# Design review: a minibinder against an RCK N-terminal domain

A glutamate in one of the target's strands is the most distinctive residue of this site: the starting design met it through both its backbone and its charged side chain. The target is an RCK N-terminal domain-containing protein from Candidatus Dojkabacteria, and the binder is a 93-residue miniprotein.

Target sequence: MVIKLENNNVSIKGKDVSVLIVTTGSTARKFADDIILSGKRVEVSESSFLVANPGEYEIKDVFVYALDTNESDEANIFSVLLEDVQVVYLNADTSEIDKSIVGQIGEDHILIMDFADDKNLDKRLKLVSDFDPAVFIPVTQDDTLAKKIANELGTDLPERESKLKYSDTDFTDDEQSMAIALLSK

Starting design: MRRRLSERMLERLERRIGEETLRELLELFEENGIDLSKVEAVALVRGKDVPWVLLRLEDGESWVFATEEAFERNPDIYKNAKRVTLDDRDFRI

In silico complex, binder last:
């Protein structure tokens, strides 16, 4: 799979399917990817499948678990299983998650978090520990905030990359420490 | 034939709604003449504690299987979908 930012949204592309996760920083208003994940209703093409309501979905061999943990009637968490790689996305408003819900989501290979700002940063970084991913991808264009996140996690700030490539074979080493990756516009 | 329900999705549905309810649901798909080979998406949607099942076919046609209570609490799910009413005792969170 290939992960990149498109109009400040998270693009996840497999061999035969495209998934787009709409972030708070989106510069687009209309979406045409095969699967659109958004807590709010957004405009999509007729061929797209919009996931906004909480639930469990199978679309074109992609499994999506959408959750509302904020009692907002809007999904704030998406768990995406594509080509045997599990990606968990937490929106910018997600700062606390009940430990039983973390257990229901299960193990994740990749954790993506939207950092619209530094609000609740300590609580939100605790979520990284609770999920214990192999790869953590903070989404922010604020280089000061990205450095602050890396410092709090005790790691060096990686260079921004235009895209990240993963396959299921990348996640077979149980002794591997968490990696941090950073995407550019 | 490429669009049949996957074993993984069947396992997820069974965990959430139970084996007996899943069997009844699959029977309703057949009774309504739904060609499962043309299903593009399937979902167990969790409304406000009253779930429903959504199918979307490759031609854009949608089906909703829900209790009468779910339809009453979520009137917008009627708008563009064929609906099938379920026994409310069989669909609980």
């Amino acid at each position: 799979m290939v992960i990149k930012l498109e109009n400040n949204n998270v693009s996840i592309k497999g061999k035969d399917v495209s998934v787009l996760i709409v972030t708070t920083g989106s510069t687009a208003r209309k979406f045409a990817d095969d699967i659109i994940l958004s807590g709010k209703r957004v405009e999509v093409s007729e061929s797209s499948f919009l996931v906004a309501n909480p639930g469990e979905y199978e679309i074109k061999d992609v499994f999506v678990y959408a959750l509302d943990t904020n009692e907002s009637d809007e999904a704030n968490i998406f768990s995406v299983l594509l080509e045997d790689v599990q990606v968990v996305y937490l929106n910018a408003d997600t700062s606390e998650i009940d430990k039983s819900i973390v257990g229901q989501i299960g193990e994740d290979h990749i954790l993506i978090m939207d950092f619209a700002d530094d609000k609740n940063l300590d609580k939100r970084l605790k979520l990284v520990s609770d999920f214990d991913p192999a790869v953590f991808i903070p989404v922010t264009q604020d280089d000061t905030l990205a450095k602050k996140i890396a410092n709090e996690l005790g790691t060096d700030l990686p260079e921004r990359e235009s895209k990240l490539k993963y396959s299921d074979t990348d996640f077979t080493d149980d002794e591997q420490s968490m990696a941090i990756a950073l995407l550019s516009k | 034939m490429r669009r049949r329900l996957s074993e993984r999705m069947l396992e997820r549905l069974e965990r959430r709604i139970g084996e007996e309810t899943l069997r009844e649901l699959l029977e309703l798909f057949e009774e309504n003449g739904i060609d499962l080979s043309k299903v593009e998406a399937v979902a167990l949607v969790r409304g406000k504690d009253v779930p429903w099942v959504l199918l979307r076919l490759e031609d854009g046609e949608s089906w909703v299987f829900a209790t009468e209570e779910a339809f009453e609490r979520n009137p917008d799910i009627y708008k563009n979908a064929k609906r099938v009413t379920l026994d409310d005792r069989d669909f609980r969170i």

All structures and outcomes here are model predictions, and none has been tested experimentally.

That glutamate is the target's Glu56. The binder's first strand lay alongside it, with residues 40, 42, 44 and 46 making backbone hydrogen bonds to the target's Lys60, Glu58, Glu56 and Pro54. The intervening binder residues, Ala41, Ala43 and Val45, faced a patch formed by the target's Phe49, Ile59, Tyr57 and Asn53. The binder's first helix and second strand flanked this pairing. Each design was built on, and compared with, the best one so far, called the baseline.

## 1. R3H, A41Y and L44Y

Against the baseline, R3H, A41Y and L44Y likely lost heavily on binding. Binder residue 3, in a loop, let go of the target's Lys60, and Tyr44 retained its backbone bond. Tyr41 added the target's Lys60 to its contacts with Phe49 and Ile59, but the binder's Arg56 lost its hold on Glu46, Ser48 and Phe49. A ring replacing a methyl group may have crowded Arg56 out, although no mutation was tested alone.

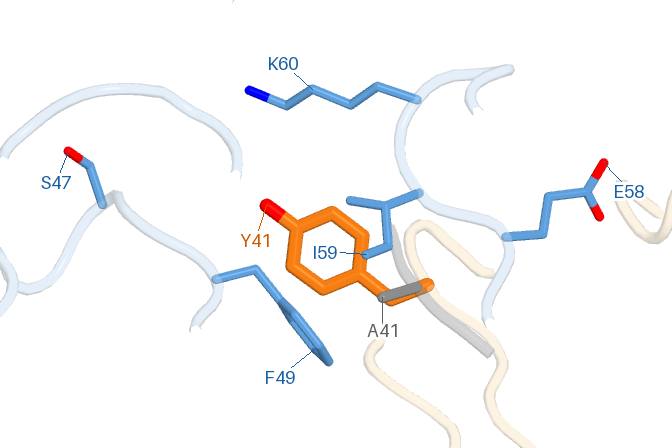
A41Y near the target's Phe49, Ile59 and Lys60, with the old side chain gray, the new one orange and target residues blue. Throughout, dashed lines are the polar contacts of just the one model drawn; the description keeps to bonds found in a majority of the models.

## 2. V42Y and V45H

The sequence containing V42Y and V45H was predicted to bind about as tightly as the baseline. On the first strand, Tyr42 gained a hydrogen bond to the target's Glu58, and His45 gained one to Tyr57. Meanwhile the binder's Ser6 and Met9 lost Glu58, and its Arg8 picked it up. The new bonds may have only offset lost ones, and neither mutation was kept.

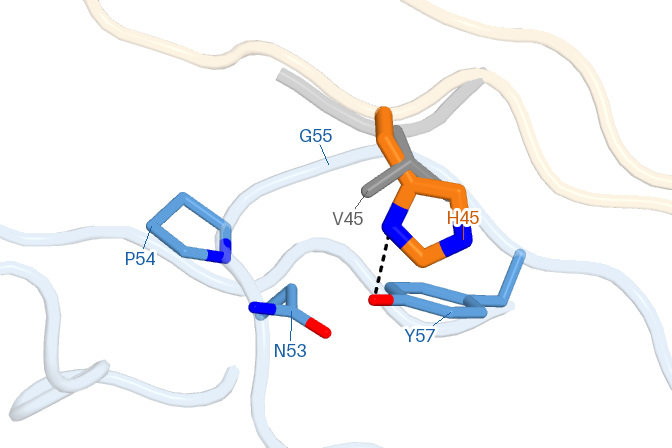
V45H beside the target's Asn53, Pro54, Gly55 and Tyr57.

## 3. L54Q

L54Q gave essentially no change in computed affinity. The binder's Leu54, on the second strand, had rested against the target's Phe49, and the polar glutamine gave up that contact. This suggests that the hydrophobic contact contributed little. Leucine stayed.

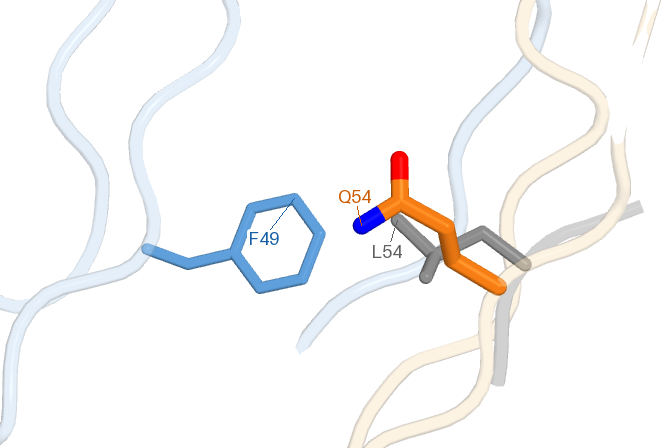
L54Q and the target's Phe49.

## 4. A43V and R56Y

Taken together, A43V and R56Y appeared to disfavor binding in the model and were dropped. The binder's Val43 still touched the target's Tyr57. Its Tyr56 stayed against Phe49 but lacked arginine's hydrogen bonds to the backbone of Glu46 and Ser48, and the first strand lost its bond to Pro54. Arginine's long, flexible hydrogen-bond donor may suit this target loop better than a rigid ring.

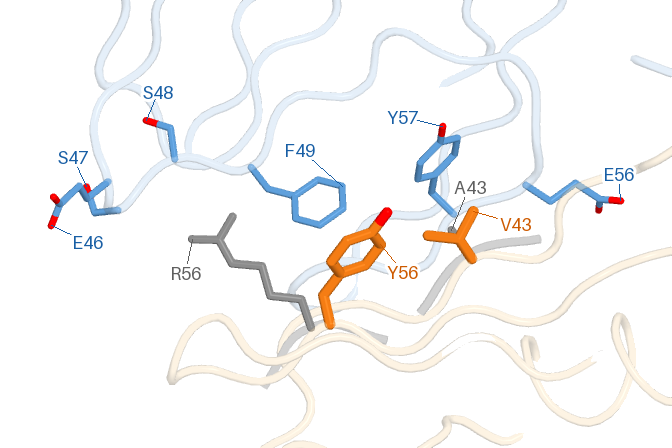
R56Y and A43V with the target's Glu46, Ser48, Phe49 and Tyr57.

## 5. R46Q and G47L

Against the baseline, R46Q and G47L likely won on binding. At the end of the binder's first strand, Gln46 kept the backbone bond to the target's Pro54 but gave up arginine's salt bridge to Glu56 and its packing against Pro54 and Gly55. Leu47 reached the target's Asn53 and Asp73, where glycine had offered no side chain. The added surface plausibly outweighed the lost charge pair, and both mutations entered the baseline.

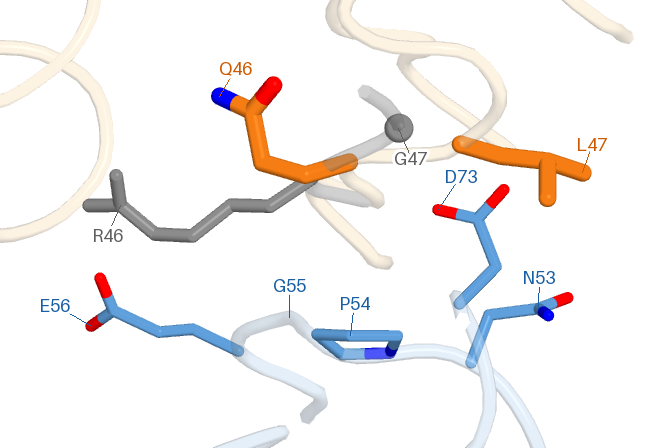
R46Q and G47L among the target's Asn53, Pro54, Glu56 and Asp73.

## 6. M9L, V45P and Q46Y

The sequence containing M9L, V45P and Q46Y was predicted to bind much more loosely. In the binder's first helix, Leu9 only grazed the target's Glu58, whereas methionine had covered Glu56 and Glu58. Tyr46 gained a hydrogen bond to Glu56, but Pro45 made just glancing contacts and the binder's Leu47 lost Asn53. Proline lacks an amide hydrogen and fits strands poorly, so it may have distorted the pairing. All were discarded.

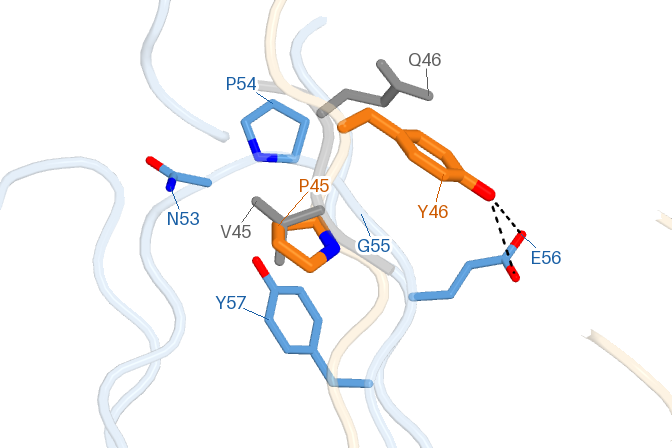
Q46Y and V45P along the target's Asn53 to Tyr57.

## 7. S6Y, A41R and V42L

S6Y, A41R and V42L gave a large loss in predicted affinity and were rejected. The binder could not be placed reliably on the target, so its new contacts are unknown. Previously, the binder's Ser6 and Val42 had hydrogen-bonded to the target's Glu58, and Ala41 had sat against Phe49 and Ile59. As with tyrosine in design 1, a bulky residue 41 may not have fitted, and arginine also brought charge to a hydrophobic patch.

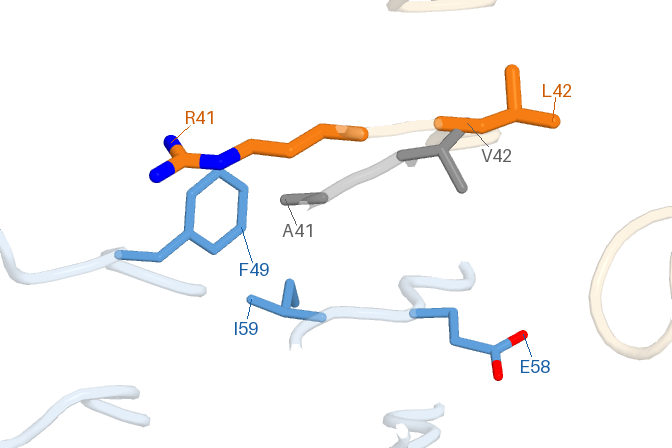
A41R and V42L with the target's Phe49, Glu58 and Ile59.

## 8. N80G

Taken on its own, N80G appeared to disfavor binding in the model. This binder loop position had no persistent target contact with either residue. Elsewhere, the binder's Leu47 lost the target's Asp73, while Glu40 gained packing against Lys60. Glycine may have loosened the loop, but the contacts do not establish a cause. Asparagine was retained.

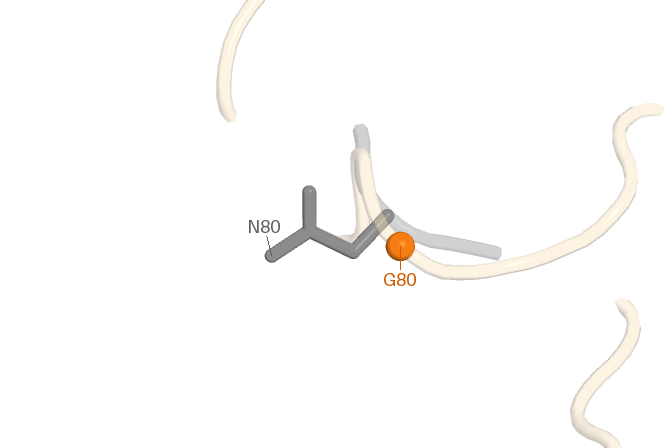
N80G, with no target residue close enough to be drawn.

## 9. R12A, E27R and Y78F

Against the baseline, R12A, E27R and Y78F likely won on binding, and all were carried forward. In the binder's first helix, Arg12 had by now formed a salt bridge with the target's Glu56; alanine touched that residue without the charge pair. Arg27, in the second helix, lay off the interface, and Phe78 lost tyrosine's faint loop contact with the target's Asn53. These contacts do not explain the gain, though they suggest that the salt bridge was dispensable.

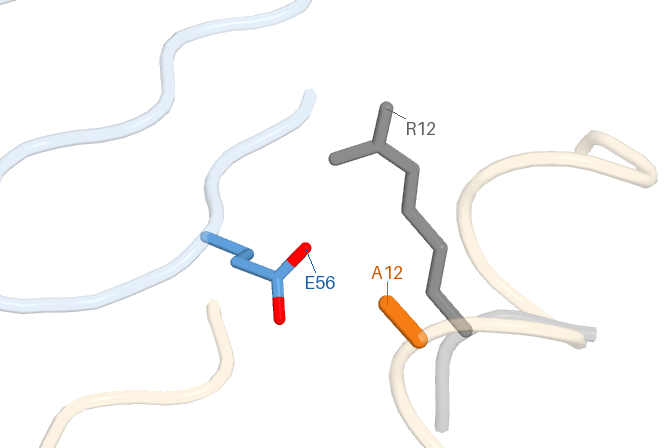
R12A next to the target's Glu56.

## 10. L44A and R83I

The sequence containing L44A and R83I was predicted to bind more loosely, and the baseline stood. The binder's Ala44 preserved the backbone bond to the target's Glu56, and residue 83, on the fourth strand, remained out of contact. No contact loss accounts for the result. Leucine's side chain may help support the binder's own fold.

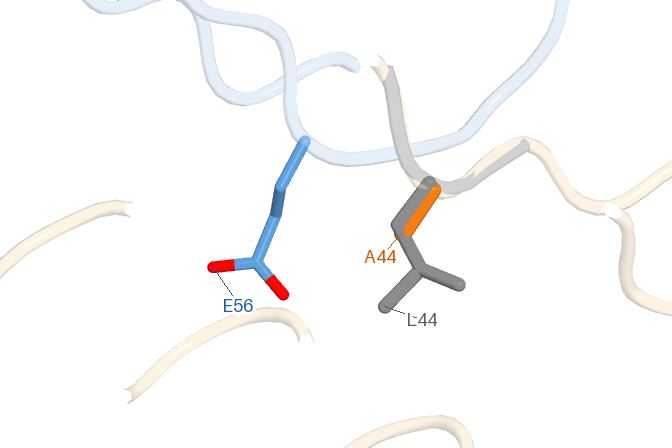
L44A opposite the target's Glu56.

## 11. K82R

K82R left computed affinity about the same and was not adopted. It exchanged one positive side chain for another on the binder's fourth strand, and neither engaged the target.

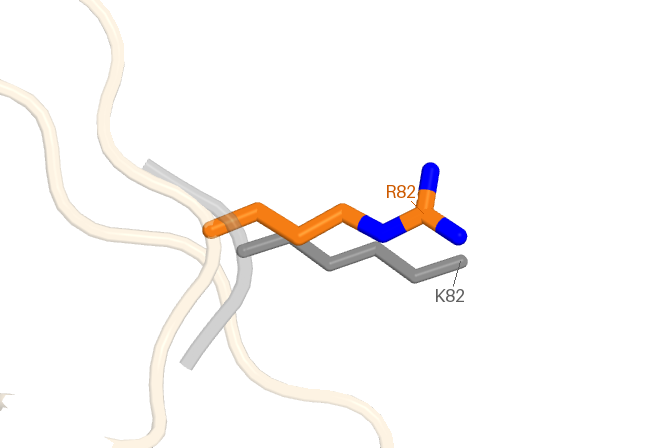
K82R, with no target residue within drawing range.

## 12. M9V, E40Y and Q46M

Taken together, M9V, E40Y and Q46M appeared binding-neutral in the model. The binder's Val9 still touched the target's Glu58, and Tyr40 added packing against Ile59. Tyr40 and Met46 kept their backbone bonds to the target's Lys60 and Pro54. Such bonds need no particular side chain, which may explain the tolerance at both ends of the strand. The baseline was unchanged.

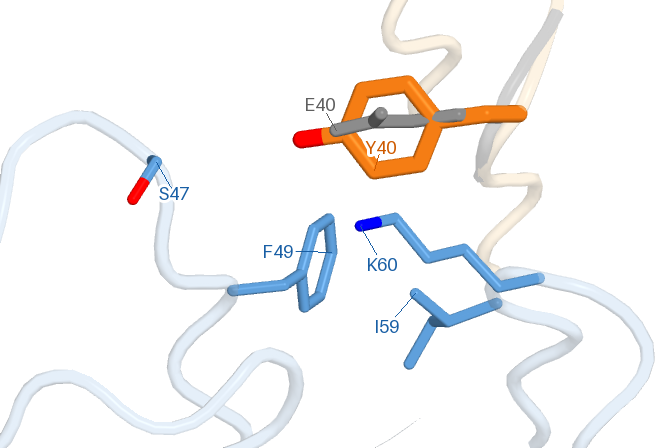
E40Y near the target's Phe49, Ile59 and Lys60.

## 13. A43F and L44Y

Against the baseline, A43F and L44Y likely lost on binding by a wide margin. The binder's Phe43 touched the target's Phe49 as well as Tyr57, and Tyr44 kept its backbone bond to Glu56. However, the binder's Val45 lost Asn53, its Gln46 lost the bond to Pro54, and its Arg56 lost the bond to Ser48. Adjacent rings in mid-strand may have pried the pairing apart. Neither was kept.

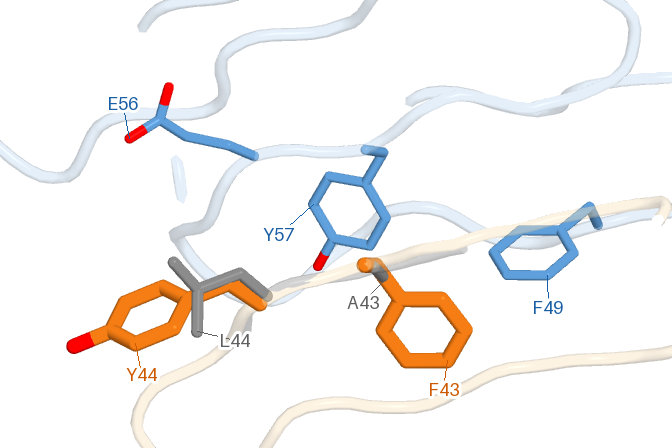
A43F and L44Y facing the target's Phe49, Glu56 and Tyr57.

## 14. P51S and S62V

The sequence containing P51S and S62V was predicted to bind more tightly and became the baseline. Neither position, on the binder's second and third strands, contacted the target. Elsewhere, the binder's Met9, Gln46 and Leu47 gained contacts with Phe63, Gly55 and Asp73, respectively, while its Arg56 lost the bond to Glu46. Removing a proline and adding a strand-favoring valine may have steadied the binder's sheet.

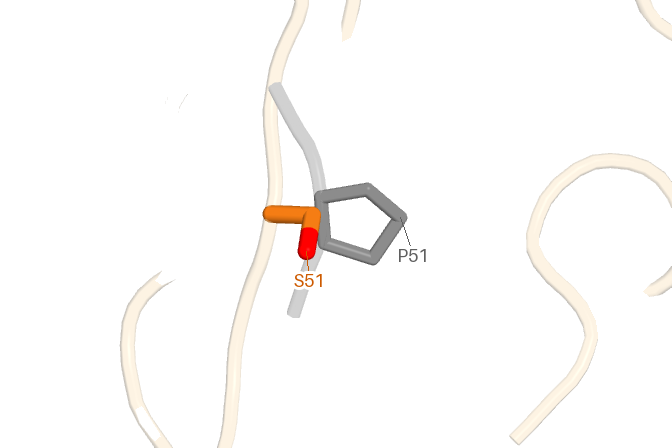
P51S, with no target residue near enough to be shown.

## 15. A43V, K48V and L54M

A43V, K48V and L54M gave no appreciable change in computed affinity and were not kept. The binder's Val43 added contact with the target's Phe49, Val48 in the loop added packing against Glu71 and Asp73, and Met54 stayed against Phe49. The binder's Arg16, however, lost its bonds to Glu56 and Tyr65, so gains and losses may have cancelled. Valine's tolerance here points toward R56Y as the likelier problem in design 4.

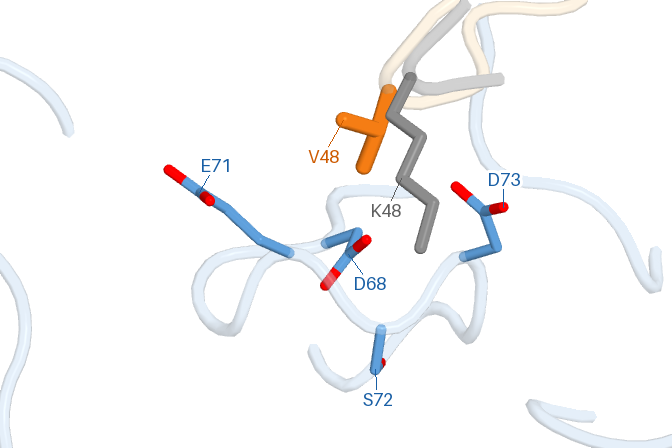
K48V beside the target's Asp68, Glu71, Ser72 and Asp73.

## 16. L47Q and L54F

Taken together, L47Q and L54F appeared to disfavor binding strongly in the model and were discarded. The binder's Gln47 only brushed the target's Asn53 and lost Asp73, while its neighbors Gln46 and Lys48 lost Gly55 and Asp73. Phe54 still touched the target's Phe49. Since position 54 had tolerated glutamine and methionine, losing Leu47 is a plausible cause, although phenylalanine's bulk cannot be excluded.

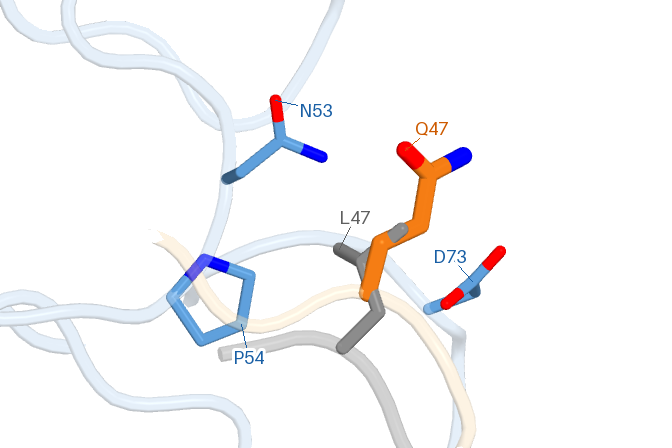
L47Q with the target's Asn53, Pro54 and Asp73.

## 17. E14R and L86V

Against the baseline, E14R and L86V likely tied on binding. Neither binder position, in the first helix and a loop respectively, engaged the target before or after. The binder's Leu47 gained contact with the target's Pro54 without evident benefit, and the mutations were left behind.

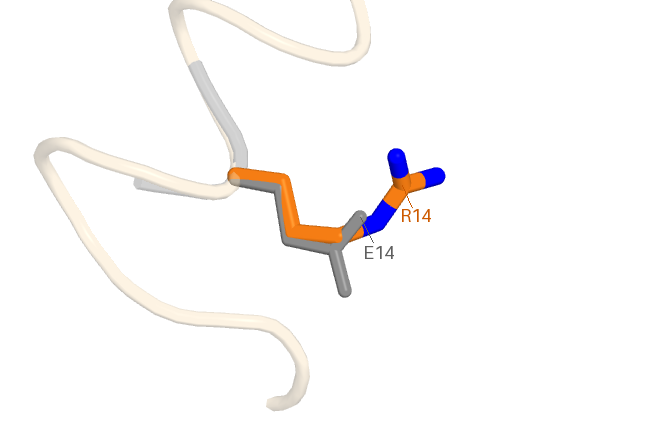
E14R, with no target residue close enough to appear.

## 18. W52Y

The sequence containing W52Y was predicted to bind more tightly, and the mutation was kept. Neither aromatic residue held a target contact from this position on the binder's second strand, so the contacts do not explain the gain. The smaller ring may have fitted the binder's own structure better.

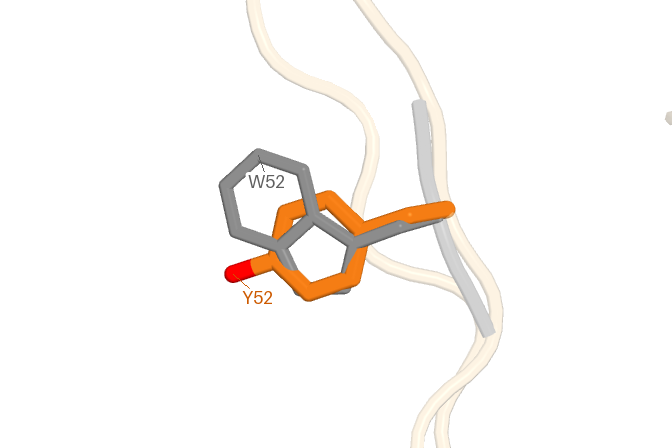
W52Y, with no target residue near enough to be drawn.

## What this target wants from a binder

Design 18 was the best overall, with a confidently modelled interface and much stronger predicted binding than the start. It carried R12A, E27R, R46Q, G47L, P51S, W52Y, S62V and Y78F.

Final design: MRRRLSERMLEALERRIGEETLRELLRLFEENGIDLSKVEAVALVQLKDVSYVLLRLEDGEVWVFATEEAFERNPDIFKNAKRVTLDDRDFRI

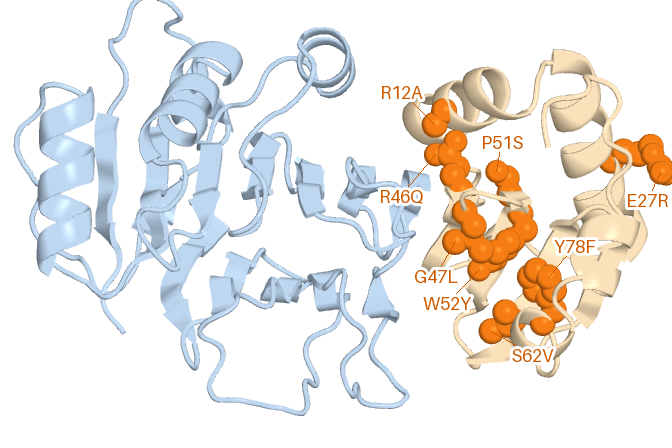
The final complex, with the target pale blue, the binder pale orange and side chains that differ from the start as orange spheres.

The predictions favor an unbroken strand pairing between binder residues 40 to 46 and the target's Lys60 to Pro54. Along that binder strand, they favor alanine at 41 against Phe49 and Ile59, a small residue at 43 against Tyr57, leucine at 44, and leucine at 47 against Asn53 and Asp73. Positions 40, 42, 45 and 46 each accepted another side chain, as did 54 on the second strand.

On the flanks, the predictions favor keeping the binder's Arg56 against Phe49 and the backbone of the adjoining target loop. In the final model, the binder's Arg15 and Arg16 paired with the target's Glu56, its Arg8 lay against Phe63 and Leu81, and its Lys48 met Glu71 and Asp73. Some predicted gains came from positions with no target contact, notably Tyr52, so the supporting sheet deserves attention too.

The predictions argue against bulky residues at binder positions 41 and 43, tyrosine at 44, proline at 45 and glutamine at 47, though each was seen only alongside other mutations. They also argue against glycine at 80. Extra contacts did not reliably improve predicted affinity, particularly when they came at the expense of the strand pairing or its flanks.